The target is the dual-action ribosomal maturation protein DarP from Pseudomonadota.

Target sequence: MHKHEESEDSYFVSKSQRKRDMDALQDLGKKLTEYGPARLKKVPMSDNLREALVEMARLTANGARARQLQYIGKLMRSEEIGPIQAALDVIEGKSHAEVARMHRLEKLRERFLEDETMLTEIGNLYPAADLHRMRQLRRNAIKERSENKPPKAYREIFQILREMEEGGVATEHPHHHSEDDGHDHAGPHGE

Starting binder: MFSKELEKAYEKYKKKLKKILKENGKSDEEIEFALDQFRILTVKYGFNKKQIKMLFKVIVNVLI

Predicted complex (target, then binder):
């Protein structure tokens, strides 16, 4: 029986802590497999890990994917975890801020339909806004709803607000992207 | 709330971050987001001087 001397001076990591550390690495590796190539480019990692993630995306068979995931988890043990975690936190924080902004604009649109005097607030928030056009769109959106027509003007109001919020004088981008179209990748949509 | 040495490093990279984002045409909103992330993550992970430099590089890489 021997007491290990120099390791004990550094701090002893319990079996429970080591298991949690390994589970966290596996979870982080699995999380990386869920990112697309554009986002993965932003994450600092070794060439070996990047190649393994690309291969994971190509695999379709469950057994092969399971083995590749185990291999990715092993590769994570050699990575600089701090930079990887920080990059994912920044990416996710940006996504959360974007979702929150979209929700704020949706609520602004609803208040605008309920109360035309919100046009003054819109003009204050976005000095370059075309308030005449916004008023016309409001009337059209209310009419669409009352006649049970496709909500064309309703969606256009949001698109204009979104464009102005994103730092430009709104140029019209009709039907560019709508919350009601099939481009929704948000959590409520699921897979 | 930081040690004197850590605070000096933090302020140095905060200024660098703001400057480089402006030079790369980022909006005031994007710059504010980046500075918030720099502050929040430094506190969240208890980053030291070397890790503050790493965080600066990561944020630049993600946003630019």
């Amino acid at each position: 029986m021997h007491k290990h001397e120099e390791s004990e001076d550094s701090y002893f990591v319990s079996k429970s802590q080591r298991k949690r550390d390994m589970d966290a690495l596996q979870d982080l590796g699995k999380k990386l497999t869920e990112y697309g190539p554009a986002r993965l480019k932003k994450v600092p990692m070794s060439d070996n890990l990047r190649e393994a993630l690309v291969e994971m995306a190509r695999l379709t068979a469950n057994g092969a994917r399971a083995r590749q995931l185990q291999y990715i988890g092993k590769l994570m043990r050699s990575e600089e975890i701090g930079p990887i975690q920080a990059a994912l936190d920044v990416i996710e924080g940006k996504s959360h801020a974007e979702v929150a902004r979209m929700h704020r604009l949706e609520k602004l649109r609803e208040r605008f339909l309920e109360d035309e005097t919100m046009l003054t607030e819109i003009g204050n928030l976005y000095p370059a806004a075309d308030l005449h056009r916004m008023r016309q769109l409001r009337r059209n959106a209310i009419k669409e709803r009352s006649e049970n027509k496709p909500p064309k003007a309703y969606r256009e109001i949001f698109q204009i607000l979104r464009e102005m919020e994103e730092g430009g004088v709104a140029t019209e981008h009709p039907h560019h992207h709508s919350e009601d179209d099939g481009h929704d990748h948000a959590g409520p949509h699921g897979e | 709330m930081f040690s004197k040495e850590l605070e000096k490093a933090y302020e140095k990279y905060k200024k660098k971050l703001k400057k480089i984002l402006k030079e790369n045409g980022k909006s005031d909103e994007e710059i504010e987001f980046a500075l918030d992330q720099f502050r929040i993550l430094t506190v969240k992970y208890g980053f030291n001087k070397k890790q503050i430099k790493m965080l600066f590089k990561v944020i630049v890489n993600v946003l630019i």

All structures here, and all verdicts on whether a substitution strengthens, weakens or preserves binding, are computed rather than measured.

## Variant 1

F33→Y and Q37→N, both in binder helix 2, rank about level with the starting design, which remains the baseline. The pose shifts, and the ring at 33 leaves target G93 and K94 for V99. Q37 only grazes target D89 and V90, whereas N37 hydrogen-bonds to target S95. The new contacts may simply offset those lost.

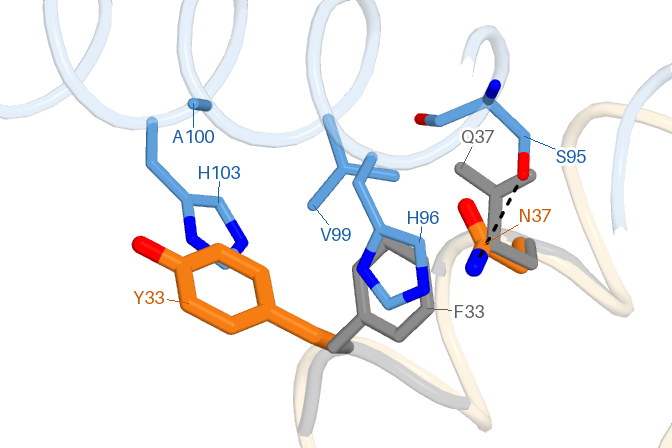
F33→Y and Q37→N near target S95 and V99, with the old binder overlaid on the new pose, old side chains gray, new ones orange and target residues blue. In every panel, a dashed line is a polar contact in that particular model; some don't hold up in repeat predictions, and the text doesn't count them.

## Variant 2

With F33→L, K44→Y and Y45→A in helix 2, the binder ranks far lower and cannot be placed reliably. In the baseline, F33 rests on target G93 and K94, K44 forms a salt bridge with target D89, and Y45 hydrogen-bonds to that same aspartate. Removing both partners of D89 while shrinking F33 plausibly leaves the helix poorly anchored.

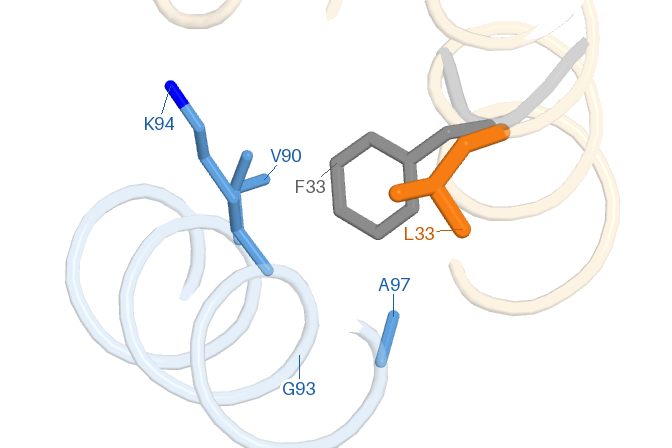
F33→L laid onto the earlier pose, near target G93 and K94.

## Variant 3

Q37→E, L41→P and Y45→R are together predicted to be very harmful, leaving no dependable pose. All three helix 2 positions originally touch target D89. Glutamate could repel it, proline could distort the helix, and arginine, despite its suitable charge, lacks the tyrosine ring. Their effects cannot be separated.

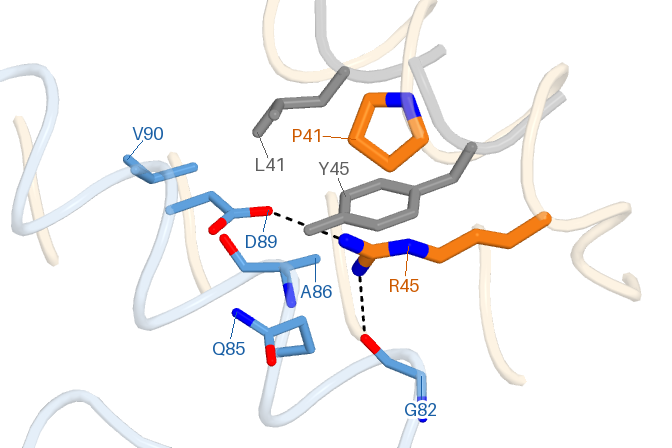
Y45→R and L41→P near target A86 and D89.

## Variant 4

Pairing F33→Y with V58→Q ranks much worse. In helix 3, V58 covers target P83, A86 and A87; Q58 keeps only A87 as the pose shifts, and Y33 keeps only target G93. Since variant 1 tolerates Y33, the likelier cause is a polar amide on this small nonpolar patch.

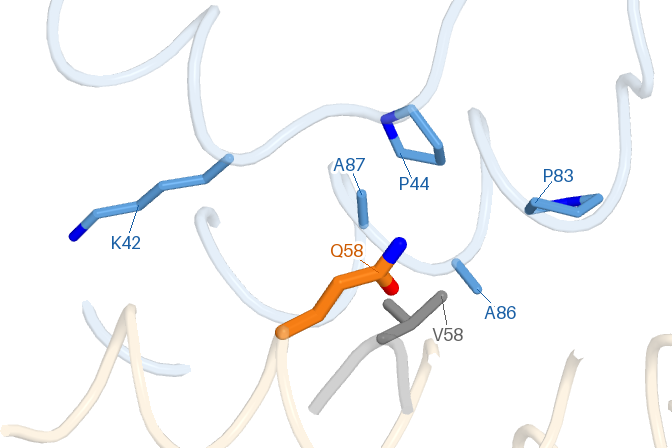
V58→Q beside target P83, A86 and A87.

## Variant 5

The substitutions L6→A and M54→A rank lower. Position 6, in helix 1, has no lasting target contact either way. M54, in helix 3, lies against target G82 and P83, which alanine fails to reach, and the binder shifts. Lost packing at 54 is a reasonable explanation, though A6 could also affect the binder's fold.

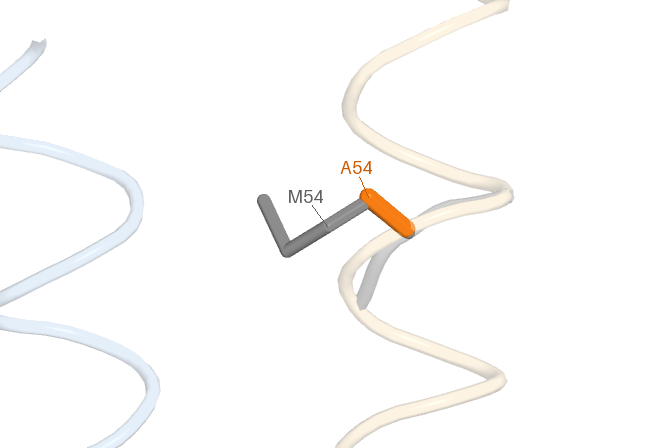
M54→A with the old binder overlaid on the new pose and no target residue close enough to draw.

## Variant 6

L41→P with Y45→I is predicted to be harmful. Position 41 moves from target D89 to A86, and I45 merely brushes target G82, with no hydroxyl to offer D89. Binder K44 also loses its salt bridge, so the cost may come from abandoning that aspartate. A pose survives here, suggesting that proline alone does not explain variant 3.

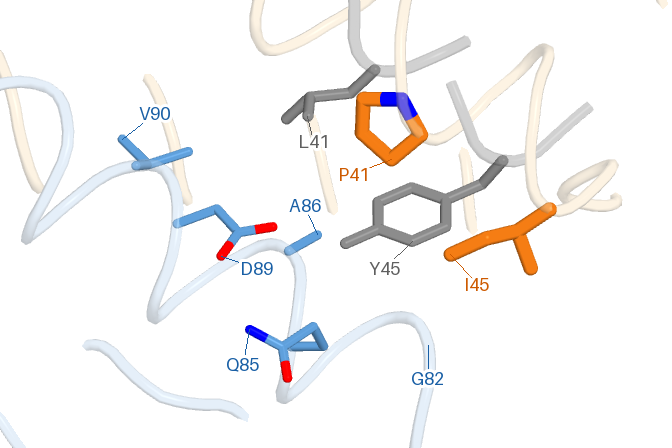
L41→P and Y45→I near target G82, A86 and D89.

## Variant 7

Combining Y45→N, M54→F and N61→W ranks far worse, and no trustworthy complex emerges. The baseline residues meet target D89, G82 and P83, and the K42 backbone, respectively. Asparagine may be too short to replace Y45, while the new rings may crowd helix 3's side of the interface.

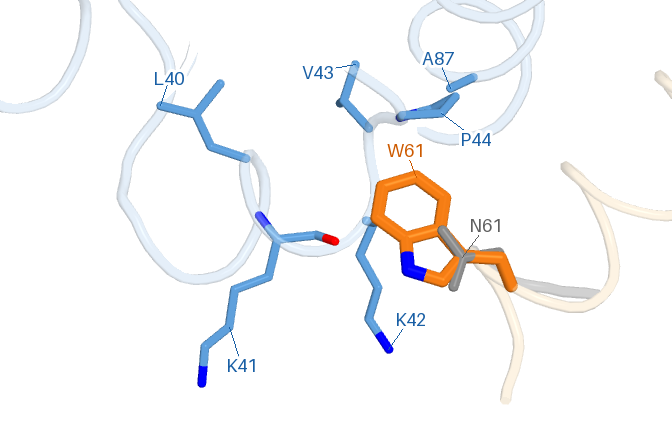
N61→W laid onto the earlier pose, near target K42 and P44.

## Variant 8

A variant carrying Q37→M, M54→Y and I64→N ranks lower. M37 makes fuller contact with target V90, Y54 trades target G82 for P44 while keeping P83, and the terminal N64 loses a faint contact with target K42. Binder V58 separates from target P83 and A86, and V62 from A87, so the bulky tyrosine may be displacing helix 3.

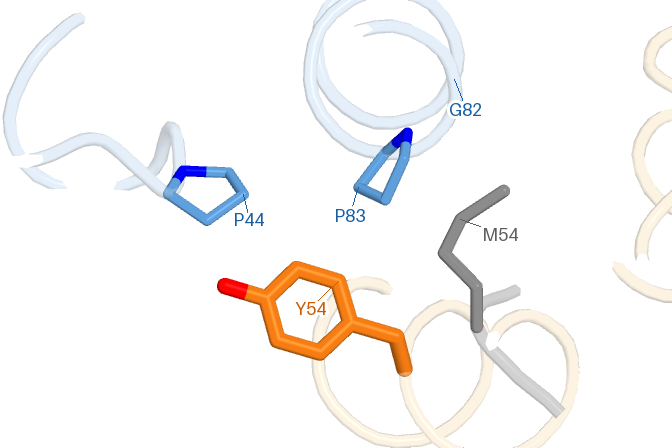
M54→Y beside target P44, G82 and P83.

## Variant 9

Q37→M and Y45→E together rank worse. M37 again settles against target V90, but E45 holds no stable contact, and the salt bridge from binder K44 to target D89 disappears. Repulsion between the two acids, along with the loss of the ring, is a plausible reason.

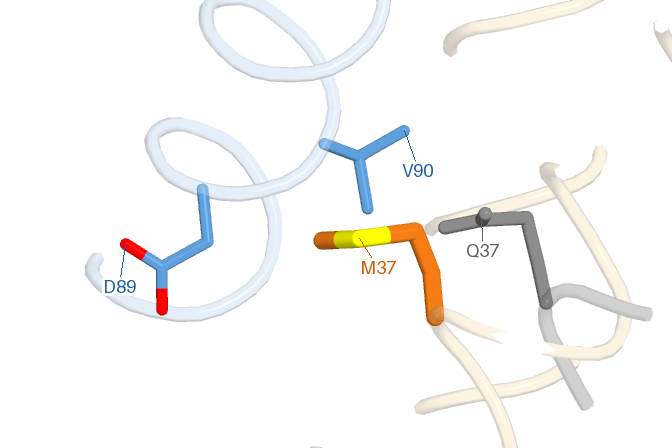
Q37→M beside target D89 and V90.

## Variant 10

The prediction for F33→G, L41→I and L55→R is severe harm, with the binder's placement unresolved. Glycine removes the ring lying on target G93 and K94 and tends to loosen helices. Isoleucine changes the branching beside target D89, and arginine puts charge where L55, in helix 3, skims target A86. Any of these could contribute.

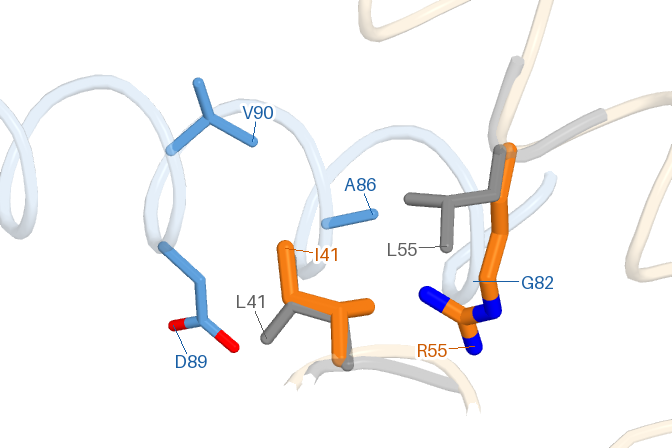
L41→I and L55→R laid onto the earlier pose, near target A86, D89 and V90.

## Variant 11

E29→D plus Y45→F ranks far lower and yields no reliable pose. Aspartate shortens the helix 2 side chain that pairs with target R101, and phenylalanine removes the hydroxyl that bonds to target D89. Variants 6 and 9 lose that bond at less cost, so it does not fully explain the drop.

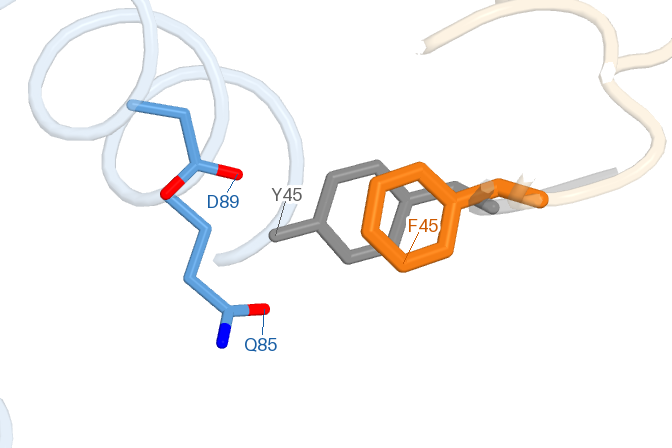
Y45→F laid onto the earlier pose, near target Q85 and D89.

## Variant 12

I59→L and L63→M, late in helix 3, rank higher and become the baseline. The old side chains only graze the target, I59 at V90 and L63 at V90 and K94. Now L59 rests against V90 and M63 against K94, suggesting a better nonpolar fit from leucine's different branching and methionine's flexible reach.

The pose also shifts, bringing binder L41 and Y45 onto target A86 while N61 loses its hydrogen bond to the target K42 backbone. Neither substitution is tested alone.

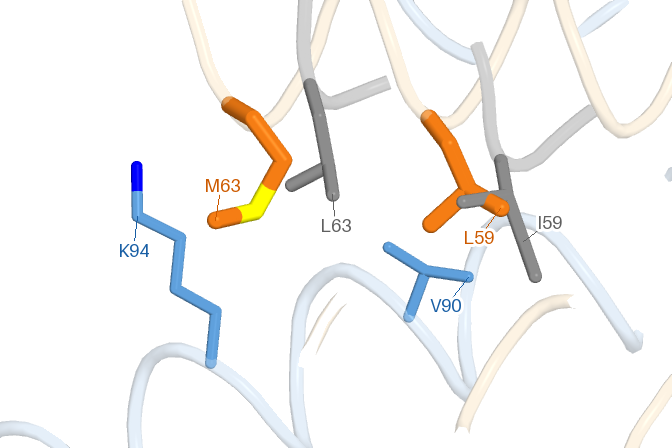
L63→M and I59→L beside target V90 and K94.

## Variant 13

L41→N, F47→L and I64→V are jointly predicted to be helpful, and all three enter the baseline. N41 keeps target A86 but releases D89. In the loop after helix 2, L47 keeps target G82 but gives up P83 and A86. Position 64 stays off the interface.

Meanwhile, binder Y45 gains packing against target D89, and M54 reaches target E80. Smaller side chains may let these neighbors settle, but the contacts do not single out a cause.

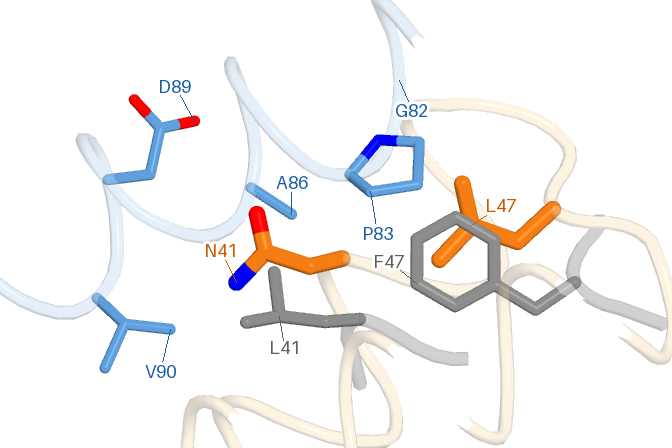
L41→N and F47→L near target G82, A86 and D89.

## Variant 14

E29→M with K50→I is predicted to be harmless but no better, so the baseline stands. E29, now paired with target R104, loses that salt bridge, and position 50 in helix 3 loses its bridge to target E80. Both pairs appear dispensable, although removing E29 may also relieve repulsion from target E165.

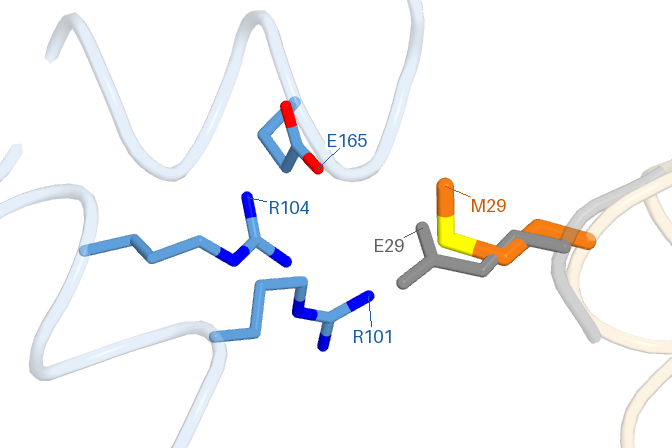
E29→M near target R101, R104 and E165.

## Variant 15

The ranking is essentially unchanged by K50→R and N61→A, and neither is carried forward. Arginine preserves the positive charge and the salt bridge to target E80. N61 already lacks its earlier hydrogen bond, and alanine touches target K42 just as lightly, so there is probably little to lose.

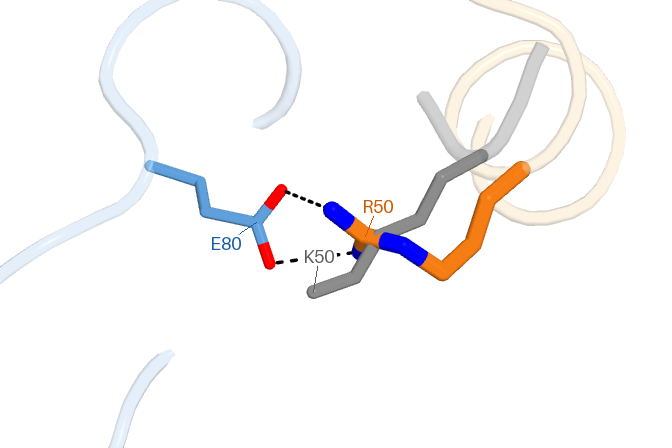
K50→R beside target E80.

## Variant 16

M54→T, K57→R and N61→A, all in helix 3, rank alongside the baseline, which is retained. T54 drops target E80 and P83 but still meets P44, which may be enough. Position 57 makes no lasting target contact with either side chain, and A61 again skims target K42.

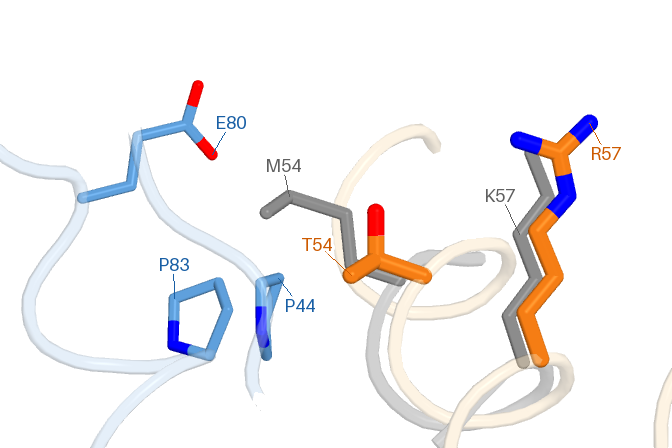
M54→T and K57→R near target P44, E80 and P83.

## Variant 17

N41→L, K50→R and M54→A rank much worse and are discarded. L41 regains target D89 and R50 keeps the bridge to target E80, but A54 loses target P44, E80 and P83 altogether. Given variants 5 and 15, alanine is a stronger suspect than arginine, though reversing the substitution at 41 may add to the cost.

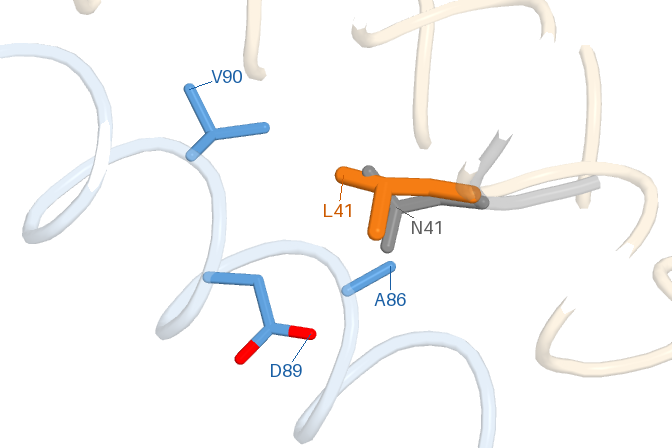
N41→L beside target A86, D89 and V90.

## The final design

Variant 13 is the best overall. It carries L41→N, F47→L, I59→L, L63→M and I64→V, ranks higher than the start, and has a confidently predicted interface.

Final binder: MFSKELEKAYEKYKKKLKKILKENGKSDEEIEFALDQFRINTVKYGLNKKQIKMLFKVLVNVMV

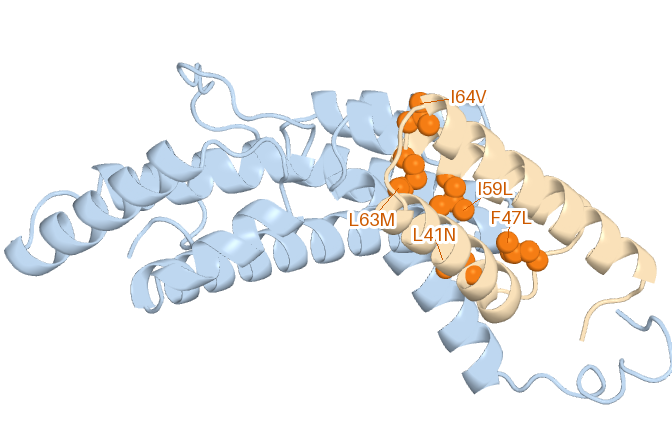
The whole final complex, with the target pale blue, the binder pale orange and side chains that differ from the start as orange spheres.

## What the target wants

The predictions favor two binder helices lying along the target helix from G82 to A97, mostly through nonpolar contacts. On helix 2, they favor an aromatic ring at 33 over target G93, K94 and A97, with K44 and Y45 engaging target D89. Every variant replacing Y45 ranks lower, although each has other substitutions too. N41 and L47 suit the final arrangement, at least in combination.

On helix 3, the predictions favor a side chain at 54 that reaches target P44, with methionine and threonine both tolerated. They also favor nonpolar V58 against target P44 and A87, and L59, V62 and M63 around target V90 and K94. The salt bridges from binder positions 29 and 50, and the side chain at 61, appear to matter less.

The computed results argue against an acid at 45, proline at 41, glutamine at 58, and either alanine or a bulky ring at 54, with the caution that each is seen only alongside other substitutions.